Scientist: A tryptophan stands out at one end of this helical site on septicolysin, a bacterial protein. The target sequence is: MKLAEALLDRANAQRAIEQLQERLKNVALVQEGEAPAEDPQQLLQSVEAAYERLKVLMQQINRTNSLTDVGGGETLTDLLARRDVLKKRHAFLHDFATTATPKKEKYQPGQVKYHSSVSVPEIRKMADRVAVEFREVEVKIQSINWSVDLME

The starting design, a 93-residue minibinder, is: MDKKELKKDAKKVLKAYKEAEKYAEEAEETDDPEEAEKLNDKSLKALDKFFKLMLKLIEKYPEKQEEFAKIYSNLPNFTDEMSEILEEIEEEE

Predicted structure:
């Protein structure tokens, strides 16, 4: 299977665990003289099977990420880390540019006026450069996820 | 496989990709940092929509999964490759 299919399967296993956990909790207690709406032993077996599948998928994905060469001496693990930090940097620079921009409200006599302590246009230019790199890295990761086979 | 539905779904994916490219190109052409920021934000949102729609397309049409995976592995050529697939579907009708 492709690495991208394994990533989808991992997400599905996580969601299945959450659904099974909720169903199991809903039948944990029953009224005296009544049977639970679903068999709690079957639900417990199902959630344990989903945990095992999740573990196997995580091990295979981590192995594949660590052993996939993406050029320039980087592994897919390295590229994913670079993407994740670019996302954090972009989010901060966008938020900071907004925070450093003075509000356009009318001032009343005696009101304290605020000014930017930084060049907001330069902060926005930094955010734009980060956004361009993030787009390039994300496109590359998605392309690799569909071209690389999951290592067993 | 419903070829009419496949064509409709593939066109949605192609539209989202073209929008992401259009906004990225417009962001590169402007010298205004505020305009560039707005256009890059639109580009990233369209790109996220494209990735979500493409994953749904691949899951929904397993008969075409290898073709779609191959196109997805070569995203710079996505517009041309997807257009070629759409043309092939129309010729089969």
């Amino acid at each position: 299977m492709k690495l991208a299919e394994a990533l989808l399967d991992r997400a599905n296993a996580q969601r299945a665990i959450e659904q099974l956990q909720e169903r199991l909790k809903n039948v944990a207690l029953v009224q005296e003289g009544e049977a639970p709406a679903e068999d709690p032993q079957q639900l417990l077996q199902s959630v344990e099977a989903a945990y095992e599948r999740l573990k196997v998928l995580m091990q295979q994905i981590n192995r594949t990420n660590s052993l996939t060469d993406v050029g320039g001496g980087e592994t897919l693990t390295d590229l994913l880390a670079r993407r994740d930090v670019l996302k954090k940097r972009h989010a901060f620079l966008h938020d900071f540019a907004t925070t450093a921009t003075p509000k356009k409200e009318k001032y009343q006599p005696g009101q304290v006026k605020y000014h930017s302590s930084v060049s907001v246009p330069e902060i926005r230019k930094m955010a734009d450069r980060v956004a361009v790199e993030f787009r390039e890295v994300e496109v590359k990761i998605q392309s690799i996820n569909w071209s690389v086979d999951l290592m067993e | 496989m419903d070829k009419k539905e496949l064509k409709k779904d593939a066109k949605k994916v192609l539209k989202a990709y073209k929008e992401a490219e259009k906004y990225a190109e417009e962001a590169e052409e402007t010298d205004d940092p505020e305009e560039a920021e707005k256009l890059n934000d639109k580009s990233l949102k369209a790109l996220d929509k494209f990735f979500k729609l493409m994953l749904k397309l691949i899951e929904k049409y397993p008969e075409k999964q290898e073709e779609f995976a191959k196109i997805y592995s070569n995203l710079p050529n996505f517009t041309d490759e997807m257009s070629e697939i759409l043309e092939e579907i129309e010729e089969e009708e």

How do the two meet?

Colleague: The binder's second helix runs from target H94 and R124, past R135 and V139, to that tryptophan, W146, which the third helix also reaches. These structures are models, and every effect on binding comes from calculation rather than experiment.

Scientist: The first trial substitutes A69K in the binder's third helix, where alanine only grazes target W146. What happens?

Colleague: It is predicted to improve binding greatly and becomes the running best. The lysine forms a salt bridge with target E5 and lies against W146, probably profiting from both its charge and its long carbon chain. Binder Q65 gives up its hydrogen bond to E5.

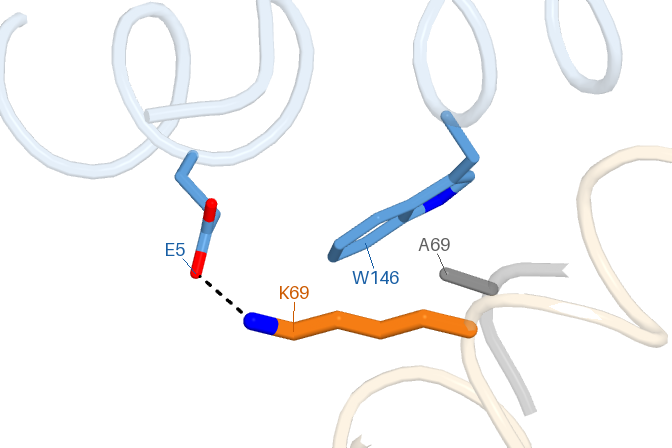
A69K beside target E5 and W146, with the old side chain gray, the new one orange and target residues blue. These views use one predicted model apiece and draw its polar contacts as dashes; some don't hold up in repeat predictions, and the text doesn't count them.

Scientist: What about D41G, in the second helix? The aspartate hydrogen-bonds to target H94.

Colleague: Predicted binding hardly moves, so D41 stays. Glycine makes no lasting contact, which suggests the hydrogen bond contributes little.

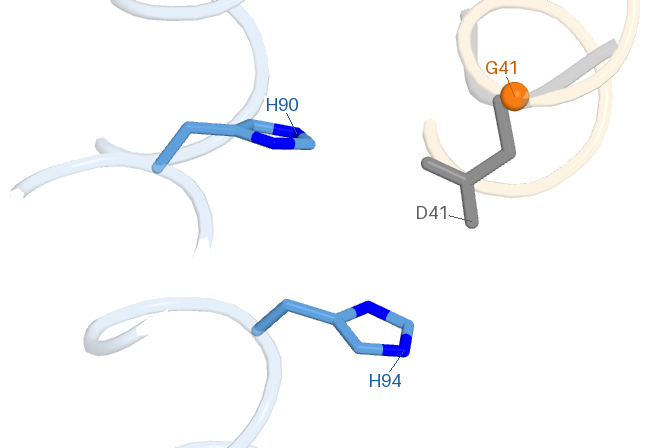
D41G near target H90 and H94.

Scientist: Next come P33A, N40V, L47A and F51P, all in that helix. On the target, P33 touches P121 and K125, N40 hydrogen-bonds to D128 and touches A131, L47 meets R135 and V139, and F51 meets E138 and Q142.

Colleague: The set underperforms badly in silico, with no reliable binding arrangement. Losing a hydrogen bond, trimming a leucine or putting proline inside a helix could each hurt, but their effects can't be separated.

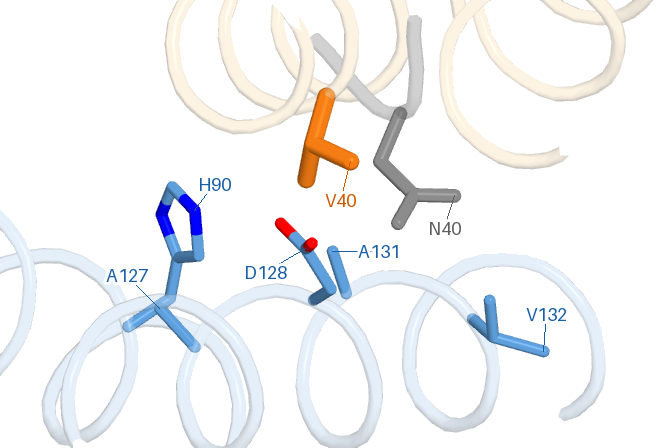
N40V among target H90, A127, D128, A131 and V132.

Scientist: And A24Q, P33E, F51H and K69H? A24, in the first helix, rests on target R135, and the others make the contacts we've described.

Colleague: They are predicted to impair binding severely, and the binder's placement becomes uncertain. Histidine is shorter than lysine and mostly uncharged, so it may not sustain the E5 bridge, though any of the four could be responsible.

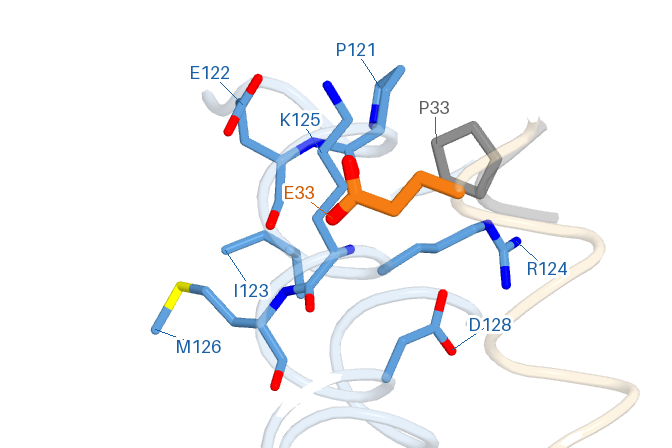
P33E, laid onto the earlier design's pose, near target P121, R124 and K125.

Scientist: Another trial combines E21T, L47I, F51G and K69R. E21 has no regular target partner, while the others touch the stretch from R135 to W146, and E5.

Colleague: This falls far below the running best in silico, again without a trustworthy pose. All three of these discarded sets replace F51, which hints that its ring matters without proving it.

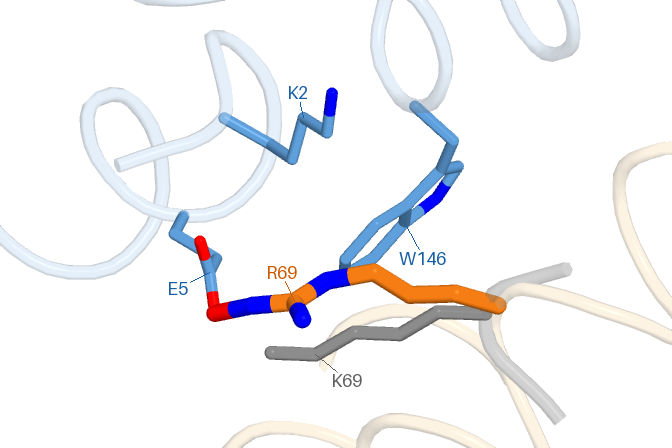
K69R near target K2, E5 and W146.

Scientist: How does L75F fare? The leucine sits in the loop after the third helix, against target V139.

Colleague: It is predicted to impair binding sharply. Phenylalanine touches V139 and S143, but binder A24, D41 and S73 lose contacts with R135, H94 and W146, respectively. The rigid ring may be too bulky, nudging the whole binder.

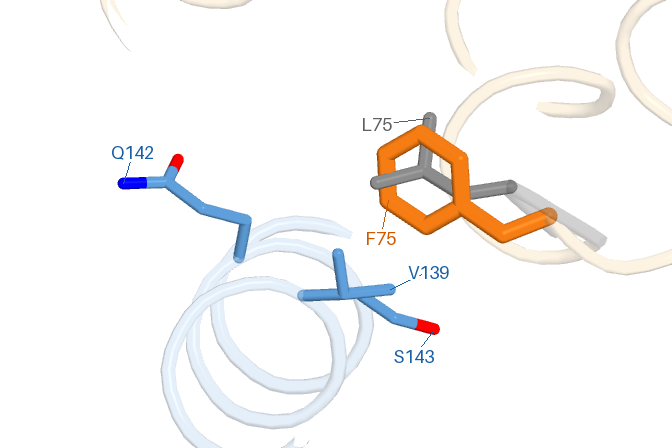
L75F beside target V139, Q142 and S143.

Scientist: Take A24R, where the alanine leans on target R135.

Colleague: That underperforms in silico. The new arginine still touches R135, but two positive charges now sit close together and probably repel.

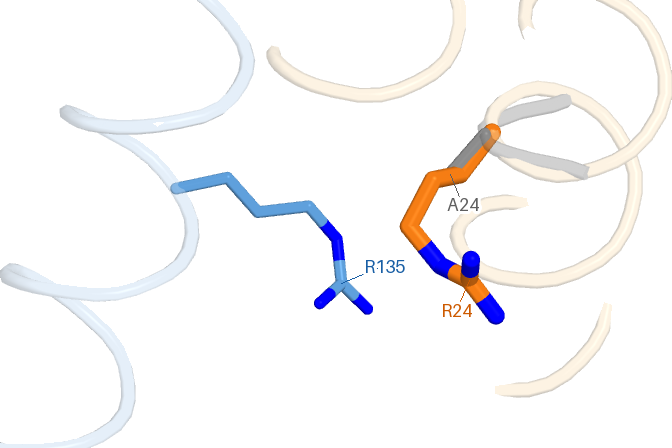
A24R beside target R135.

Scientist: What does L47I do alone? The leucine spans target R135 and V139.

Colleague: It is predicted to impair binding. Isoleucine keeps V139 but loses R135, even as binder S43 gains a hydrogen bond to that arginine. Branching nearer the backbone seems to fit this surface less well.

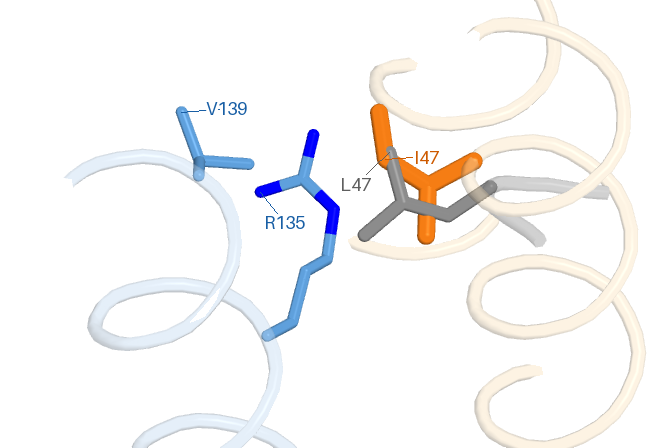
L47I beside target R135 and V139.

Scientist: And K69R alone, replacing the lysine that pairs with target E5 and lies on W146?

Colleague: Arginine underperforms in silico, so lysine stays. Both interactions persist, so the contacts don't explain the difference.

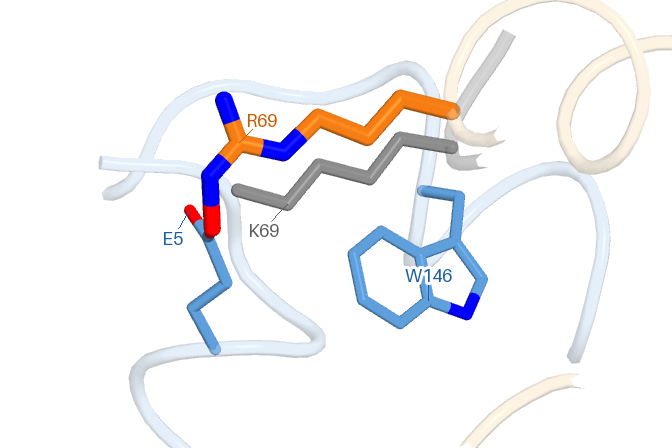
K69R with target E5 and W146.

Scientist: D41Q returns to the aspartate that bonds to target H94. What's the result?

Colleague: The two are about level in silico, and the running best stands. Glutamine keeps the hydrogen bond and also rests against H94, so the negative charge appears dispensable.

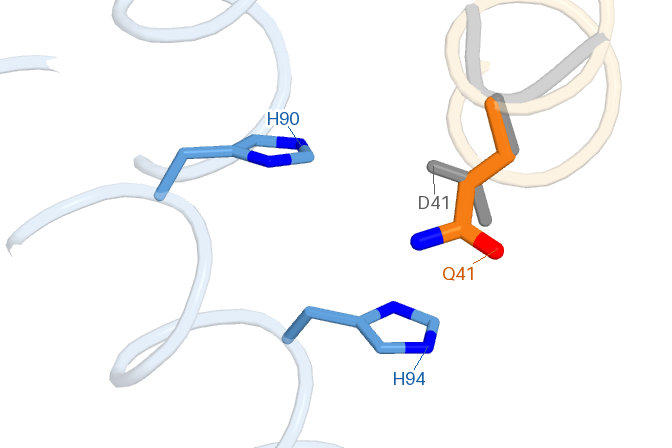
D41Q near target H90 and H94.

Scientist: What about E37D, in the second helix? The glutamate touches target H94 and R124, hydrogen-bonding to the first and forming a salt bridge with the second. It also has a backbone hydrogen bond with D128.

Colleague: Predicted binding is essentially unchanged, and E37 stays. Aspartate loses the packing and the D128 bond but keeps the H94 bond and the salt bridge, which may be what counts.

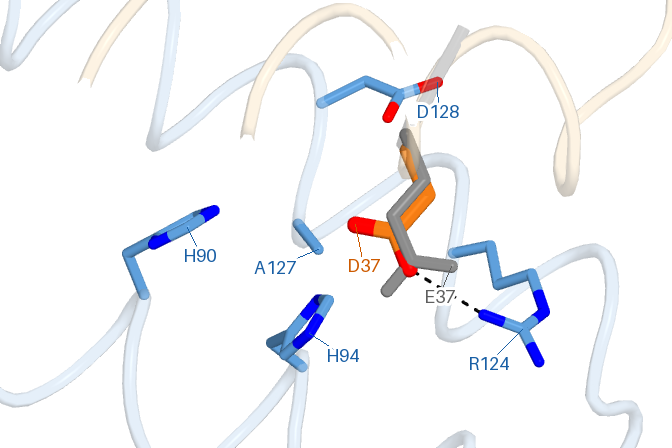
E37D among target H94, R124 and D128.

Scientist: S43G removes a serine that just brushes target R135. Does it matter?

Colleague: It makes no real difference in silico and isn't kept. Glycine has no stable contact, but there was apparently little to lose.

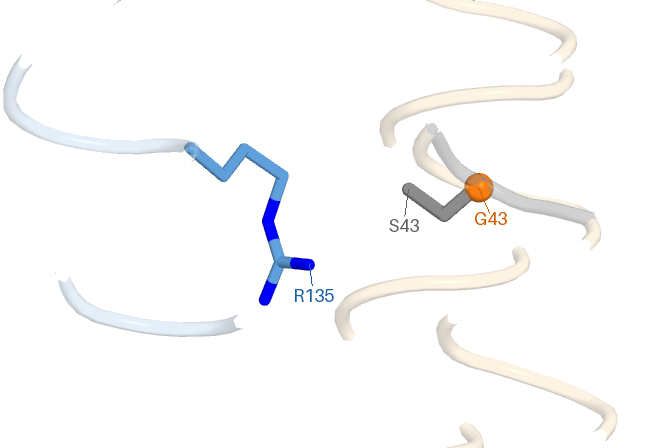
S43G near target R135.

Scientist: Then D41V, again replacing the hydrogen-bond partner of target H94?

Colleague: Valine is predicted to improve binding and joins the running best. It only skims H90 and H94, while binder L75 gains a backbone hydrogen bond with S143. Since glycine and glutamine changed little, shedding the charge seems insufficient. A small nonpolar group may suit the spot, but such light contacts leave the reason open.

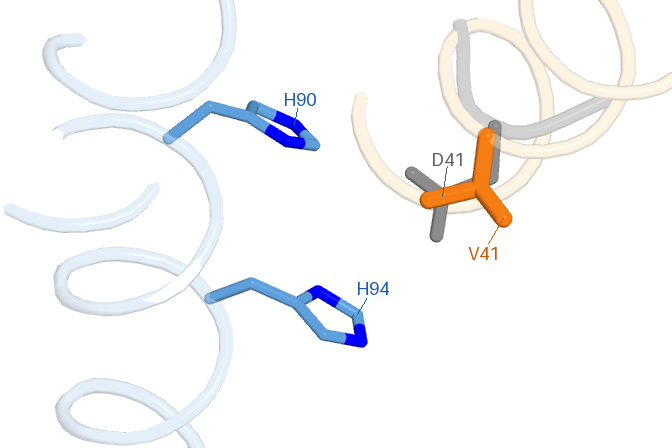
D41V near target H90 and H94.

Scientist: Now A36N, Y72A, S73T and N74V. A36, in the second helix, grazes target D128. In the third, Y72 packs against Q142 and W146 and hydrogen-bonds to Q142, while S73 touches W146 and S147. Loop residue N74 brushes S143.

Colleague: Together they underperform by a wide margin in silico. N36 gains a hydrogen bond to D128 and T73 keeps the serine's partners, but A72 loses Q142, V74 loses touch, and L75 drops its bond with S143. Removing the tyrosine ring is a plausible cause, though it isn't isolated.

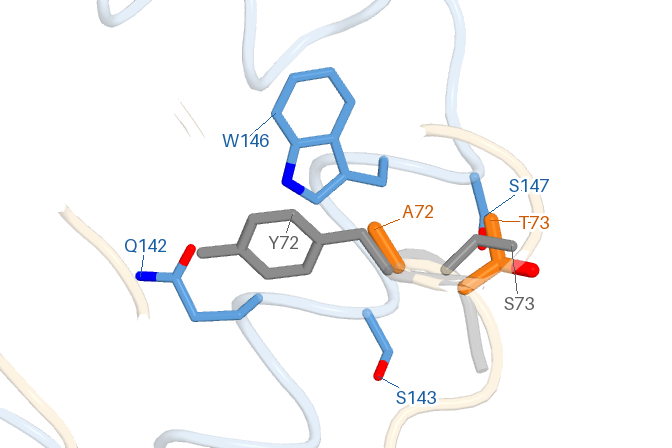
Y72A and S73T beside target Q142, S143, W146 and S147.

Scientist: What of E37K, at the glutamate that engages target H94, R124 and D128?

Colleague: It is predicted to impair binding heavily. Lysine still bonds to H94, but it brings a positive charge up to R124, and binder P33 comes away from P121 and K125. As aspartate was tolerated, the charge reversal is the likely cause.

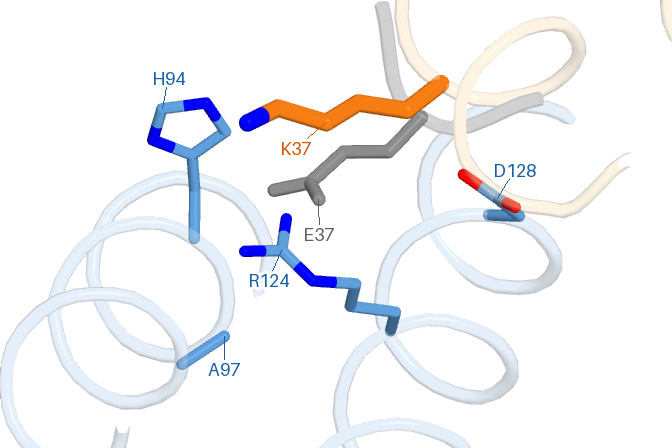
E37K among target H94, A97, R124 and D128.

Scientist: Consider Y17F, A36S, L44M and I89L. Y17 and I89, in the first and fourth helices, have no consistent target contact. A36 grazes D128, and L44, in the second helix, lies on F134 and R135.

Colleague: This set outperforms the running best in silico and replaces it. S36 hydrogen-bonds to D128, and M44 adds H90 and A131 to the leucine's partners, while F17 and L89 stay off the interface. Some contacts go, including binder Y72's hydrogen bond to Q142. Flexible methionine may fill the surface better, but no one substitution can take the credit.

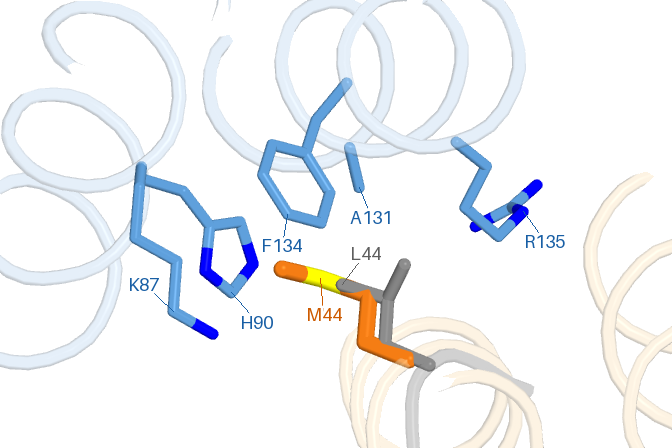
L44M among target K87, H90, A131, F134 and R135.

Scientist: And E37K on this new background, where the glutamate still bonds to target H94 and pairs with R124?

Colleague: It underperforms drastically in silico, this time with no dependable pose. That fits the same proposed repulsion from R124.

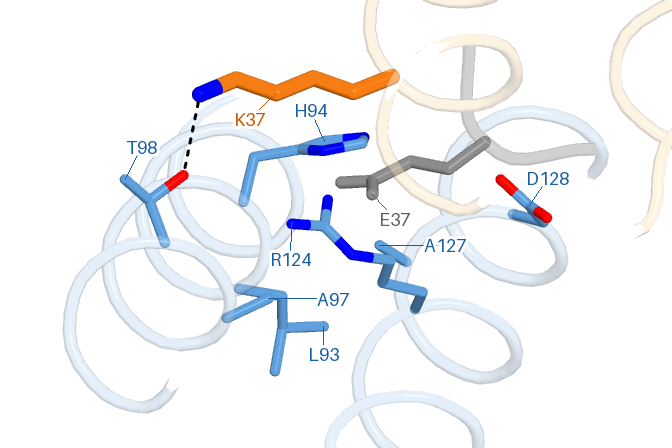
E37K near target H94, R124 and D128.

Scientist: Which design comes out best overall?

Colleague: The one carrying Y17F, A36S, D41V, L44M, A69K and I89L. It has a confidently modelled interface and is predicted to bind far better than the start. Its sequence is: MDKKELKKDAKKVLKAFKEAEKYAEEAEETDDPEESEKLNVKSMKALDKFFKLMLKLIEKYPEKQEEFKKIYSNLPNFTDEMSEILEELEEEE

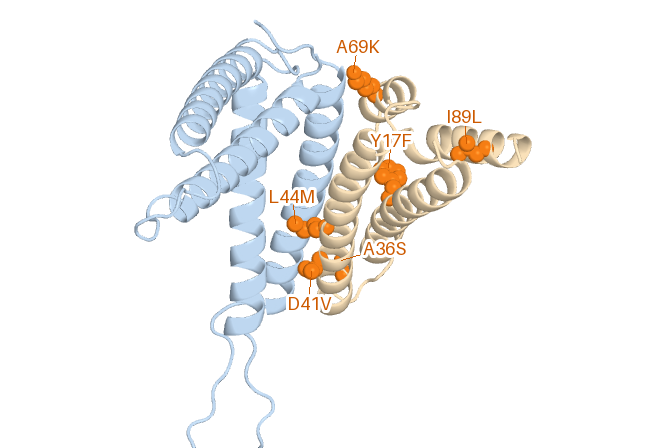
The final complex, with the target pale blue, the binder pale orange and side chains that differ from the start as orange spheres.

Scientist: So what does this target want from a binder?

Colleague: The predictions favor complementary charges at both ends: lysine at binder position 69, reaching target E5 across W146, and an acidic residue at 37, facing R124 and H94. Between them, they favor leucine at 47 over R135 and V139, leucine in the loop at 75, and valine at 41 near the histidines.

The best model also has M44 against F134, F51 against V139 and Q142, Y72 against W146, and S36 and N40 bonding to D128, although none of these is tested alone. The predictions argue against positive charges at 24 or 37, beside the target's arginines, and against phenylalanine at 75. Even conservative swaps, isoleucine at 47 and arginine at 69, are expected to weaken binding.